# Interface mutations in a minibinder against a DeoR/GlpR regulator

Target, from a DeoR/GlpR transcriptional regulator of Cohnella nanjingensis: MKHHKNLIVVTNSIITAYELGRNPYIKTILLGGYYNPDTNAVFGHHAIQQLNDYKLDKLFLSIDGISASDGVTSEHPYETEICRAMIKNAAEVIVTADFSKVGVSRFIQIASLDEIDMLITDDKAPADEIKIIEKRGVKVVLV

Starting minibinder, 73 residues: MSPYRDVRVRMPDKARGENRVVAIPPSASDAAPDAPGRVVGIRQVDDGTRIEVTIAFPADTPGKDEVTIDRLR

The predicted pose of the binder on its target:
Amino acid sequence: MKHHKNLIVVTNSIITAYELGRNPYIKTILLGGYYNPDTNAVFGHHAIQQLNDYKLDKLFLSIDGISASDGVTSEHPYETEICRAMIKNAAEVIVTADFSKVGVSRFIQIASLDEIDMLITDDKAPADEIKIIEKRGVKVVLV
Amino acid sequence: MSPYRDVRVRMPDKARGENRVVAIPPSASDAAPDAPGRVVGIRQVDDGTRIEVTIAFPADTPGKDEVTIDRLR
Repeated sequence: MKHHKNLIVVTNSIITAYELGRNPYIKTILLGGYYNPDTNAVFGHHAIQQLNDYKLDKLFLSIDGISASDGVTSEHPYETEICRAMIKNAAEVIVTADFSKVGVSRFIQIASLDEIDMLITDDKAPADEIKIIEKRGVKVVLV
Repeated sequence: MSPYRDVRVRMPDKARGENRVVAIPPSASDAAPDAPGRVVGIRQVDDGTRIEVTIAFPADTPGKDEVTIDRLR
């Protein structure tokens, strides 16, 4: 297969780095810092400093909740700062979530809907909630 | 039998410069019962004009295995 660009994946996830890094056409940057064995992910100020050196073209953010009232939310406060740093440094922010996360608000807000460009979710997502999210300017793709 | 179905989503990728930089943080848990929405693959397609991401959704969700997006907003 012919590749026209260097595809670079930036991640703080050990699992993501391992799974995608097996592809020889992907160059992987695994952020450095403190390791959380519960999430198999790196966190901390060193990882955030590395992110601030990068200009990200796209961010694919998998989350615990997205709702019209509370935006993007998570149950995991310790990793919120690194997600916020990724959002800040990305030109396009794409949220990926199955139906069970739509219309749901969790403990900590990561971003408002104004900070995201697209939601990719499945056909079981609550239609009324999807409509409101779309009215807020988020493009919704149903898969 | 996998508990997930893989959905391939193609989207525009303006091919300027030598690098396309994509951030993919973890889902909430890699052992999570509801870690769907996780990106499990990514590649450039259509001579570098599109990017294709593969996203894992629960196997029992209805829907398409492939989606093409004409424009991002």

The binder's second strand lies between two target strands, forming backbone hydrogen bonds with target Asn6, Ile8 and Val10 on one side and target Asp57, Lys58 and Phe60 on the other. Other binder strands cover a largely hydrophobic surface that includes target Phe60, Ile120 and Val143. All structures and outcomes here come from computation, not experiment.

Each mutant is built on the best binder so far, called the incumbent, and its mutations carry forward only if it ranks higher.

## 1. N19Y/A28L

With N19Y/A28L, predicted binding stays put. In the second strand, Tyr19 trades a hydrogen bond to target Asn6 for packing against it. In the following loop, Leu28 reaches target Cys83 and forms a backbone hydrogen bond to target His76, which alanine only grazes. These gains and losses may offset each other.

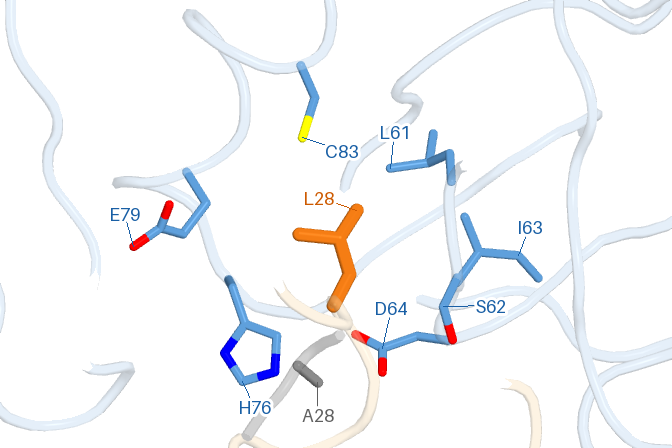
A28L, with the old side chain gray, the new one orange and target residues, including Asp64, His76 and Cys83, blue. Each close-up shows one of several predicted models, with close polar atoms joined by dashes; the text follows the consensus of the predictions, so the two can differ.

## 2. E18D/F57H

Modelling of E18D/F57H gives unaltered binding. Loop residue 18 pairs with target Asn6 through its backbone, as either acid can. In the fourth strand, His57 gives up phenylalanine's packing against target Ile120 and Thr121 but hydrogen-bonds to target Asp122, a possible compensation.

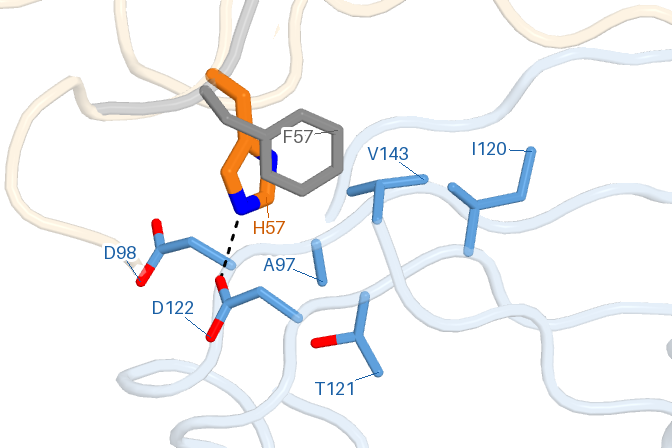
F57H among target Asp98, Ile120, Thr121, Asp122 and Val143.

## 3. D34Q/G41A

Where D34Q/G41A is made, predicted affinity is preserved. Loop residue 34 has no lasting contact with the target in either form, and third-strand residue 41 only brushes target Leu20, with or without a methyl group. Both appear peripheral.

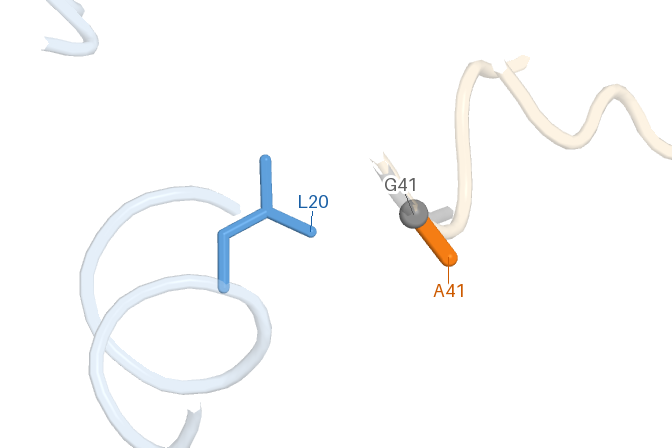
G41A beside target Leu20.

## 4. P36K

Engineered into the incumbent, P36K is predicted to preserve binding. Like proline, lysine at this loop position rests against target Asp98, and it adds a backbone hydrogen bond to target Lys101. The extra bond brings no evident advantage.

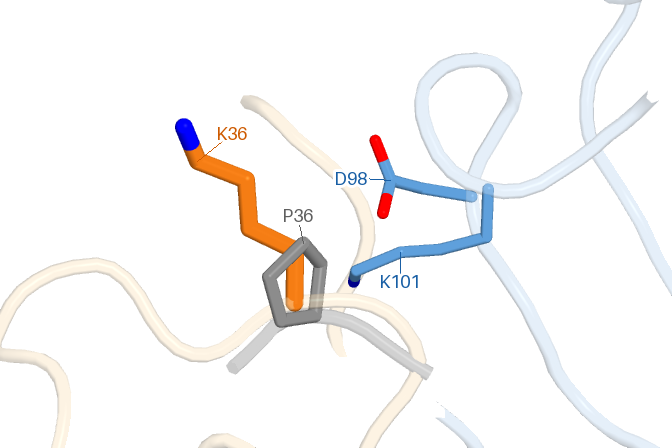
P36K with target Asp98 and Lys101.

## 5. A23M/R43N

With A23M/R43N, the mutant ranks alongside the incumbent in predicted binding. Met23 retains the second strand's backbone pairing and its packing against target Leu56 and Leu59, while extending to target Val10, Thr11, Leu51 and Met86. Third-strand residue 43 still only skims target Leu7. There seems to be room for methionine, but the contacts do not explain why filling it yields no gain.

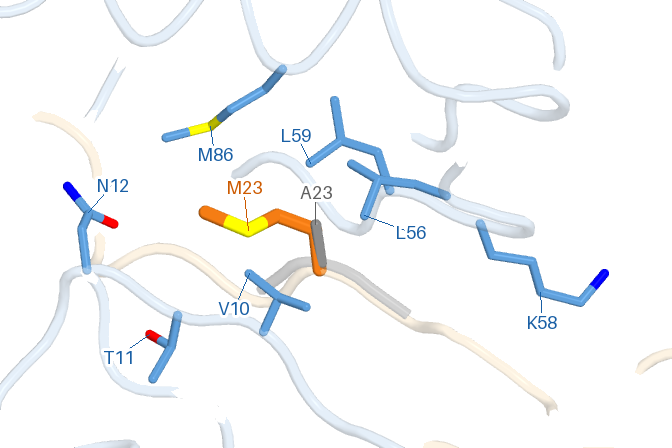
A23M among target Val10, Thr11, Leu56, Leu59 and Met86.

## 6. R43K

For R43K, computed binding stays put. The exchange keeps a positive charge on the third strand, and both side chains make only glancing contact with target Leu7, so the target probably meets much the same surface.

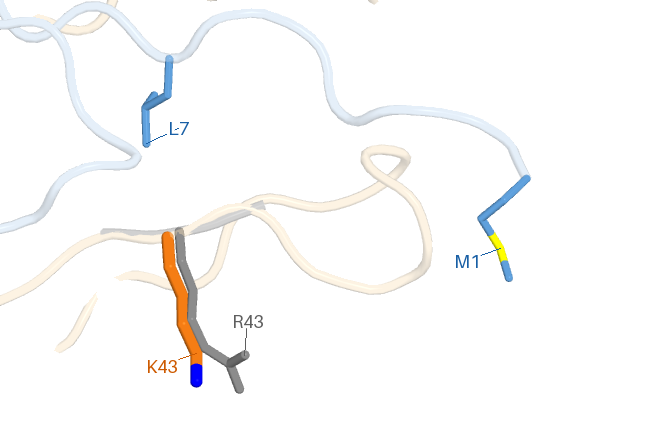
R43K with target Met1 and Leu7.

## 7. L72P

The model reports unaltered binding for L72P. Near the binder's C terminus, leucine lies against target Glu92 and Met118, whereas proline merely grazes target Lys139. The lost packing appears dispensable.

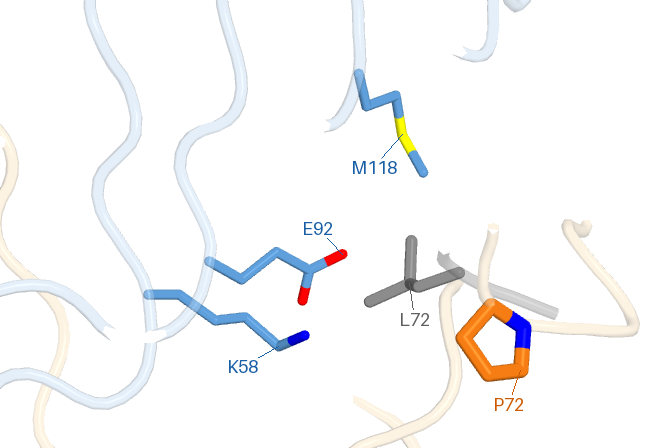
L72P with target Lys58, Glu92 and Met118.

## 8. V53F

Where V53F is introduced, modelled affinity holds. The larger fourth-strand side chain keeps contact with target Phe60 and adds target Lys58. Among several shifts elsewhere, binder Pro12 loses its backbone hydrogen bond to that lysine, suggesting that the ring redistributes contacts without net benefit.

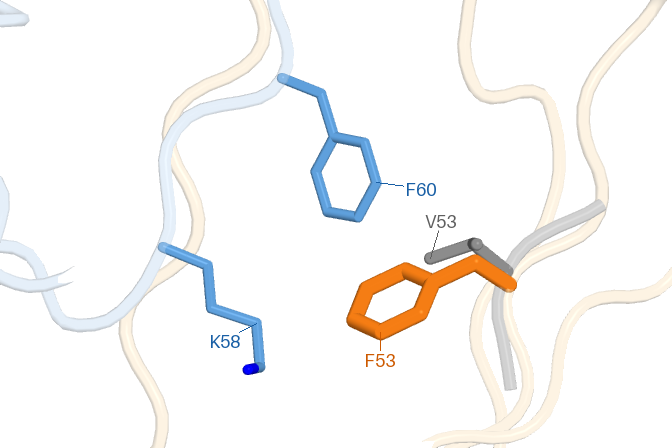
V53F beside target Lys58 and Phe60.

## 9. P25Q/F57M

Built into the incumbent, P25Q/F57M tightens predicted binding, and this mutant becomes the incumbent. At the end of the second strand, Pro25 sits against target Leu59, Leu61 and Met86. Gln25 keeps the latter two, hydrogen-bonds to target Asn12 and pairs its backbone with target Phe60 and Ser62. Binder Ser27 also gains backbone pairing with target Ser62. Proline has no amide hydrogen to donate, so replacing it plausibly lets the strand pairing run further.

Met57 keeps contact with target Asp98, Thr121 and Val143, exchanging target Ile120 and Asp122 for Ala97. The extended pairing is an attractive explanation, but neither mutation is tested alone, so the gain belongs to the pair.

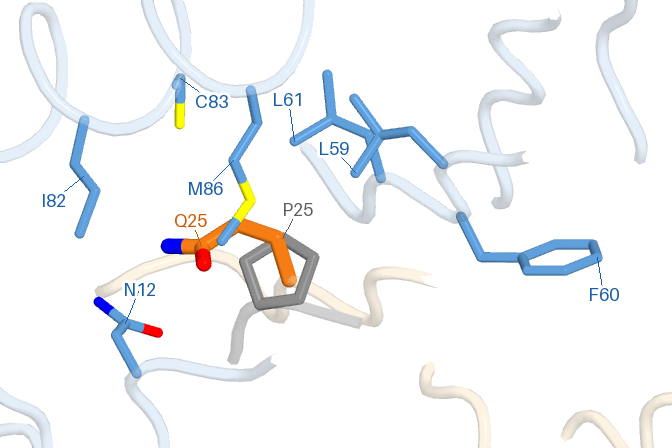
P25Q among target Asn12, Leu59, Phe60, Leu61 and Met86.

## 10. V7L/R38A

With V7L/R38A, the mutant ranks below the incumbent in predicted binding and is set aside. First-strand residue 7 touches target Val143 as either valine or leucine. Ala38, in a loop, loses arginine's salt bridge to target Glu19 and only brushes target Ser62. Binder Ser27 also loses its pairing with target Ser62, and binder Arg5 its hydrogen bond to target Val143. The missing charge pair is a likely cause, although V7L may contribute.

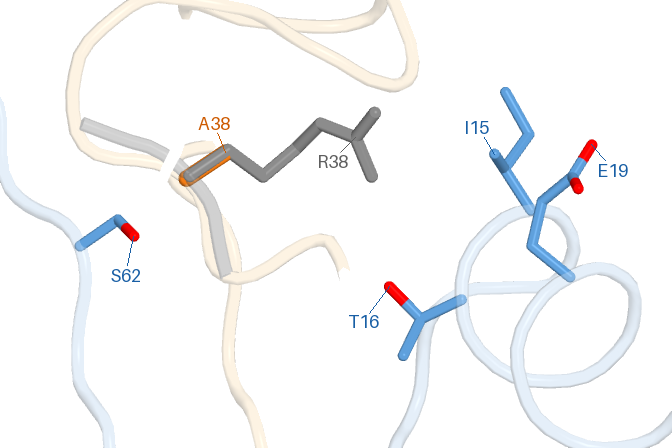
R38A with target Ile15, Thr16, Glu19 and Ser62.

## 11. Q44E

After Q44E, predicted binding stays level. In the third strand, Gln44 lies against target Lys5 and hydrogen-bonds to its backbone. Glutamate, lacking the amide donor, only skirts target His4 through Leu7. That bond seems to matter little.

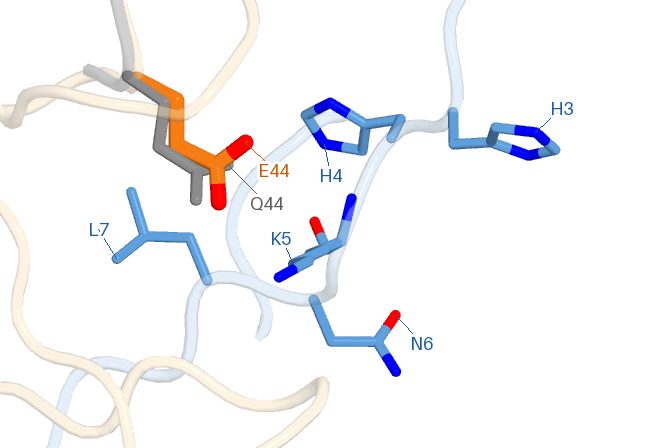
Q44E beside target His4, Lys5, Asn6 and Leu7.

## 12. D13F

Modelling of D13F gives improved binding, and the mutation joins P25Q/F57M in the incumbent. In the loop after the first strand, Asp13 scarcely reaches target Lys58, whereas Phe13 lies against both target Asp57 and Lys58. No other contact changes. The ring may benefit from covering the lysine's aliphatic stem, and removing a negative charge near target Asp57 may also help.

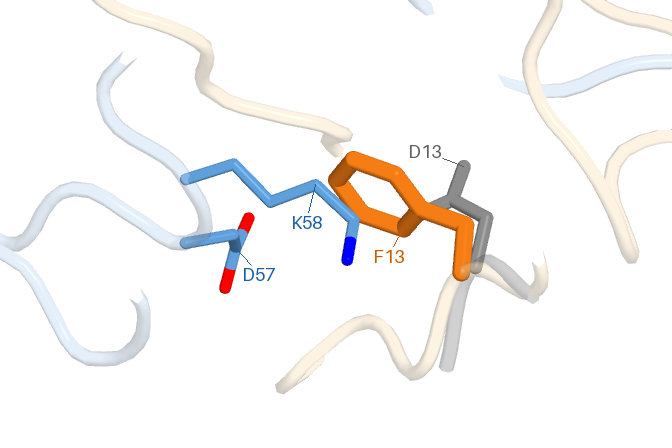
D13F beside target Asp57 and Lys58.

## 13. P36H

Where P36H is made, computed affinity is preserved. Histidine takes over proline's contact with target Asp98. Together with P36K, this suggests that the loop accepts quite different side chains here.

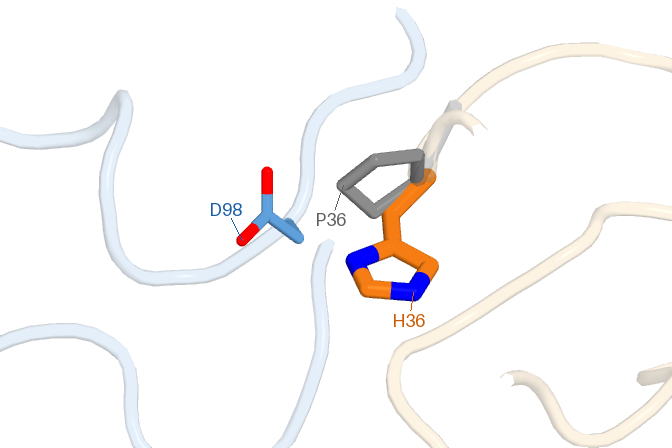
P36H beside target Asp98.

## 14. P26Q

Placed in the incumbent, P26Q is expected to preserve binding. Just beyond the second strand, proline's packing against target Ser13 gives way to marginal contacts. Elsewhere, binder Arg16 gains contacts with target Lys55 and Asp57, while binder Glu18 loses its pairing with target Asn6. Unlike Gln25, Gln26 forms no backbone pairing with the target, which may explain the lack of gain.

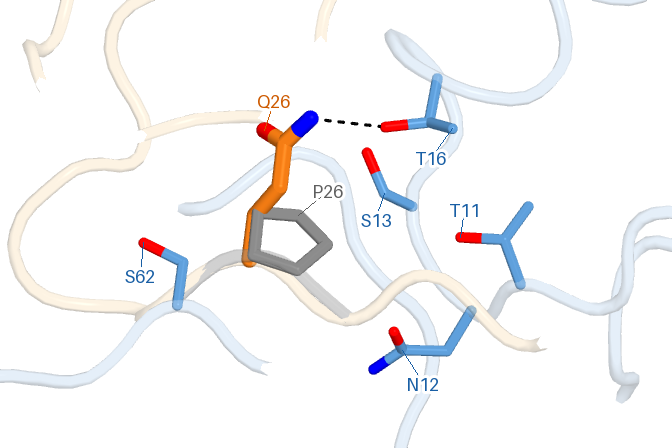
P26Q with target Ser13, Thr16 and Ser62.

## 15. E18D

With E18D alone, predicted binding ranks alongside the incumbent's. The shorter acid keeps the loop's backbone pairing with target Asn6, as it does in mutant 2, consistent with a contact that depends little on side-chain length.

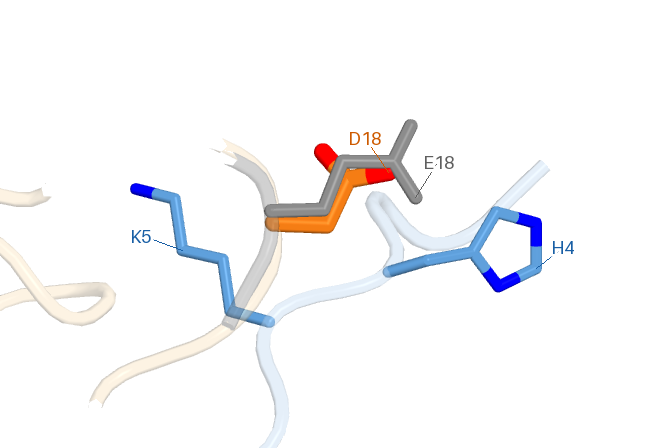
E18D near target His4 and Lys5.

## 16. R16M

For R16M, modelled binding stays put. This loop residue exchanges a salt bridge to target Asp57 for a backbone hydrogen bond to it and packing against target Lys55, Leu56, Asp57 and Ala91. Binder Glu18 loses its pairing with target Asn6. The new packing may roughly balance the lost polar contacts.

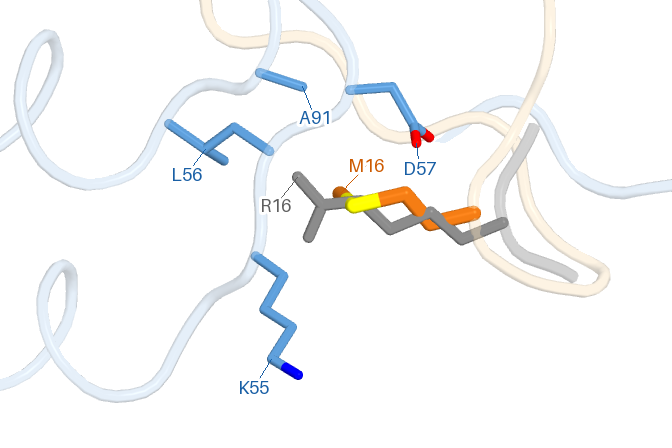
R16M among target Lys55, Leu56, Asp57 and Ala91.

## The final design and what the target favors

The best design carries D13F/P25Q/F57M, ranks above the start and has a confidently predicted interface.

Final sequence: MSPYRDVRVRMPFKARGENRVVAIQPSASDAAPDAPGRVVGIRQVDDGTRIEVTIAMPADTPGKDEVTIDRLR

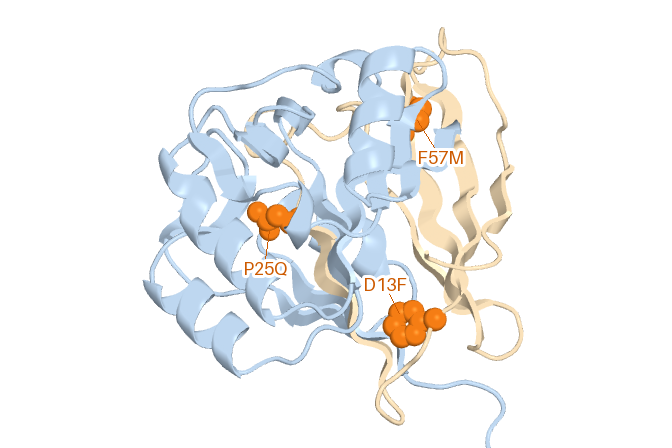
The final complex, with the target pale blue, the binder pale orange and the side chains changed by D13F/P25Q/F57M as orange spheres.

The predictions favor a binder whose residues 20 to 25 pair with target strands on both sides, with Ser27 continuing the pairing to target Ser62. Nonpolar side chains at binder positions 21 to 24 line this seam. Binder Met11, Val39 and Val53 cover target Phe60, while binder Val9, Ile55 and Val67 meet target Ile120 or Val143. Most of these positions are never mutated, so their importance is inferred from the structure.

The preferred side chains are a hydrogen-bonding glutamine at binder position 25 together with a flexible, nonpolar methionine at 57, an aromatic ring at 13 against target Asp57 and Lys58, and probably arginine at 38 opposite target Glu19. The predictions argue against aspartate at 13 and, less certainly because the mutations come in pairs, against proline at 25 or removing the charge at 38. Binder positions 16, 18, 26, 36, 43, 44 and 72 tolerate the substitutions tried, and mutants with added bulk at 23, 28 or 53 make new contacts without better predicted binding.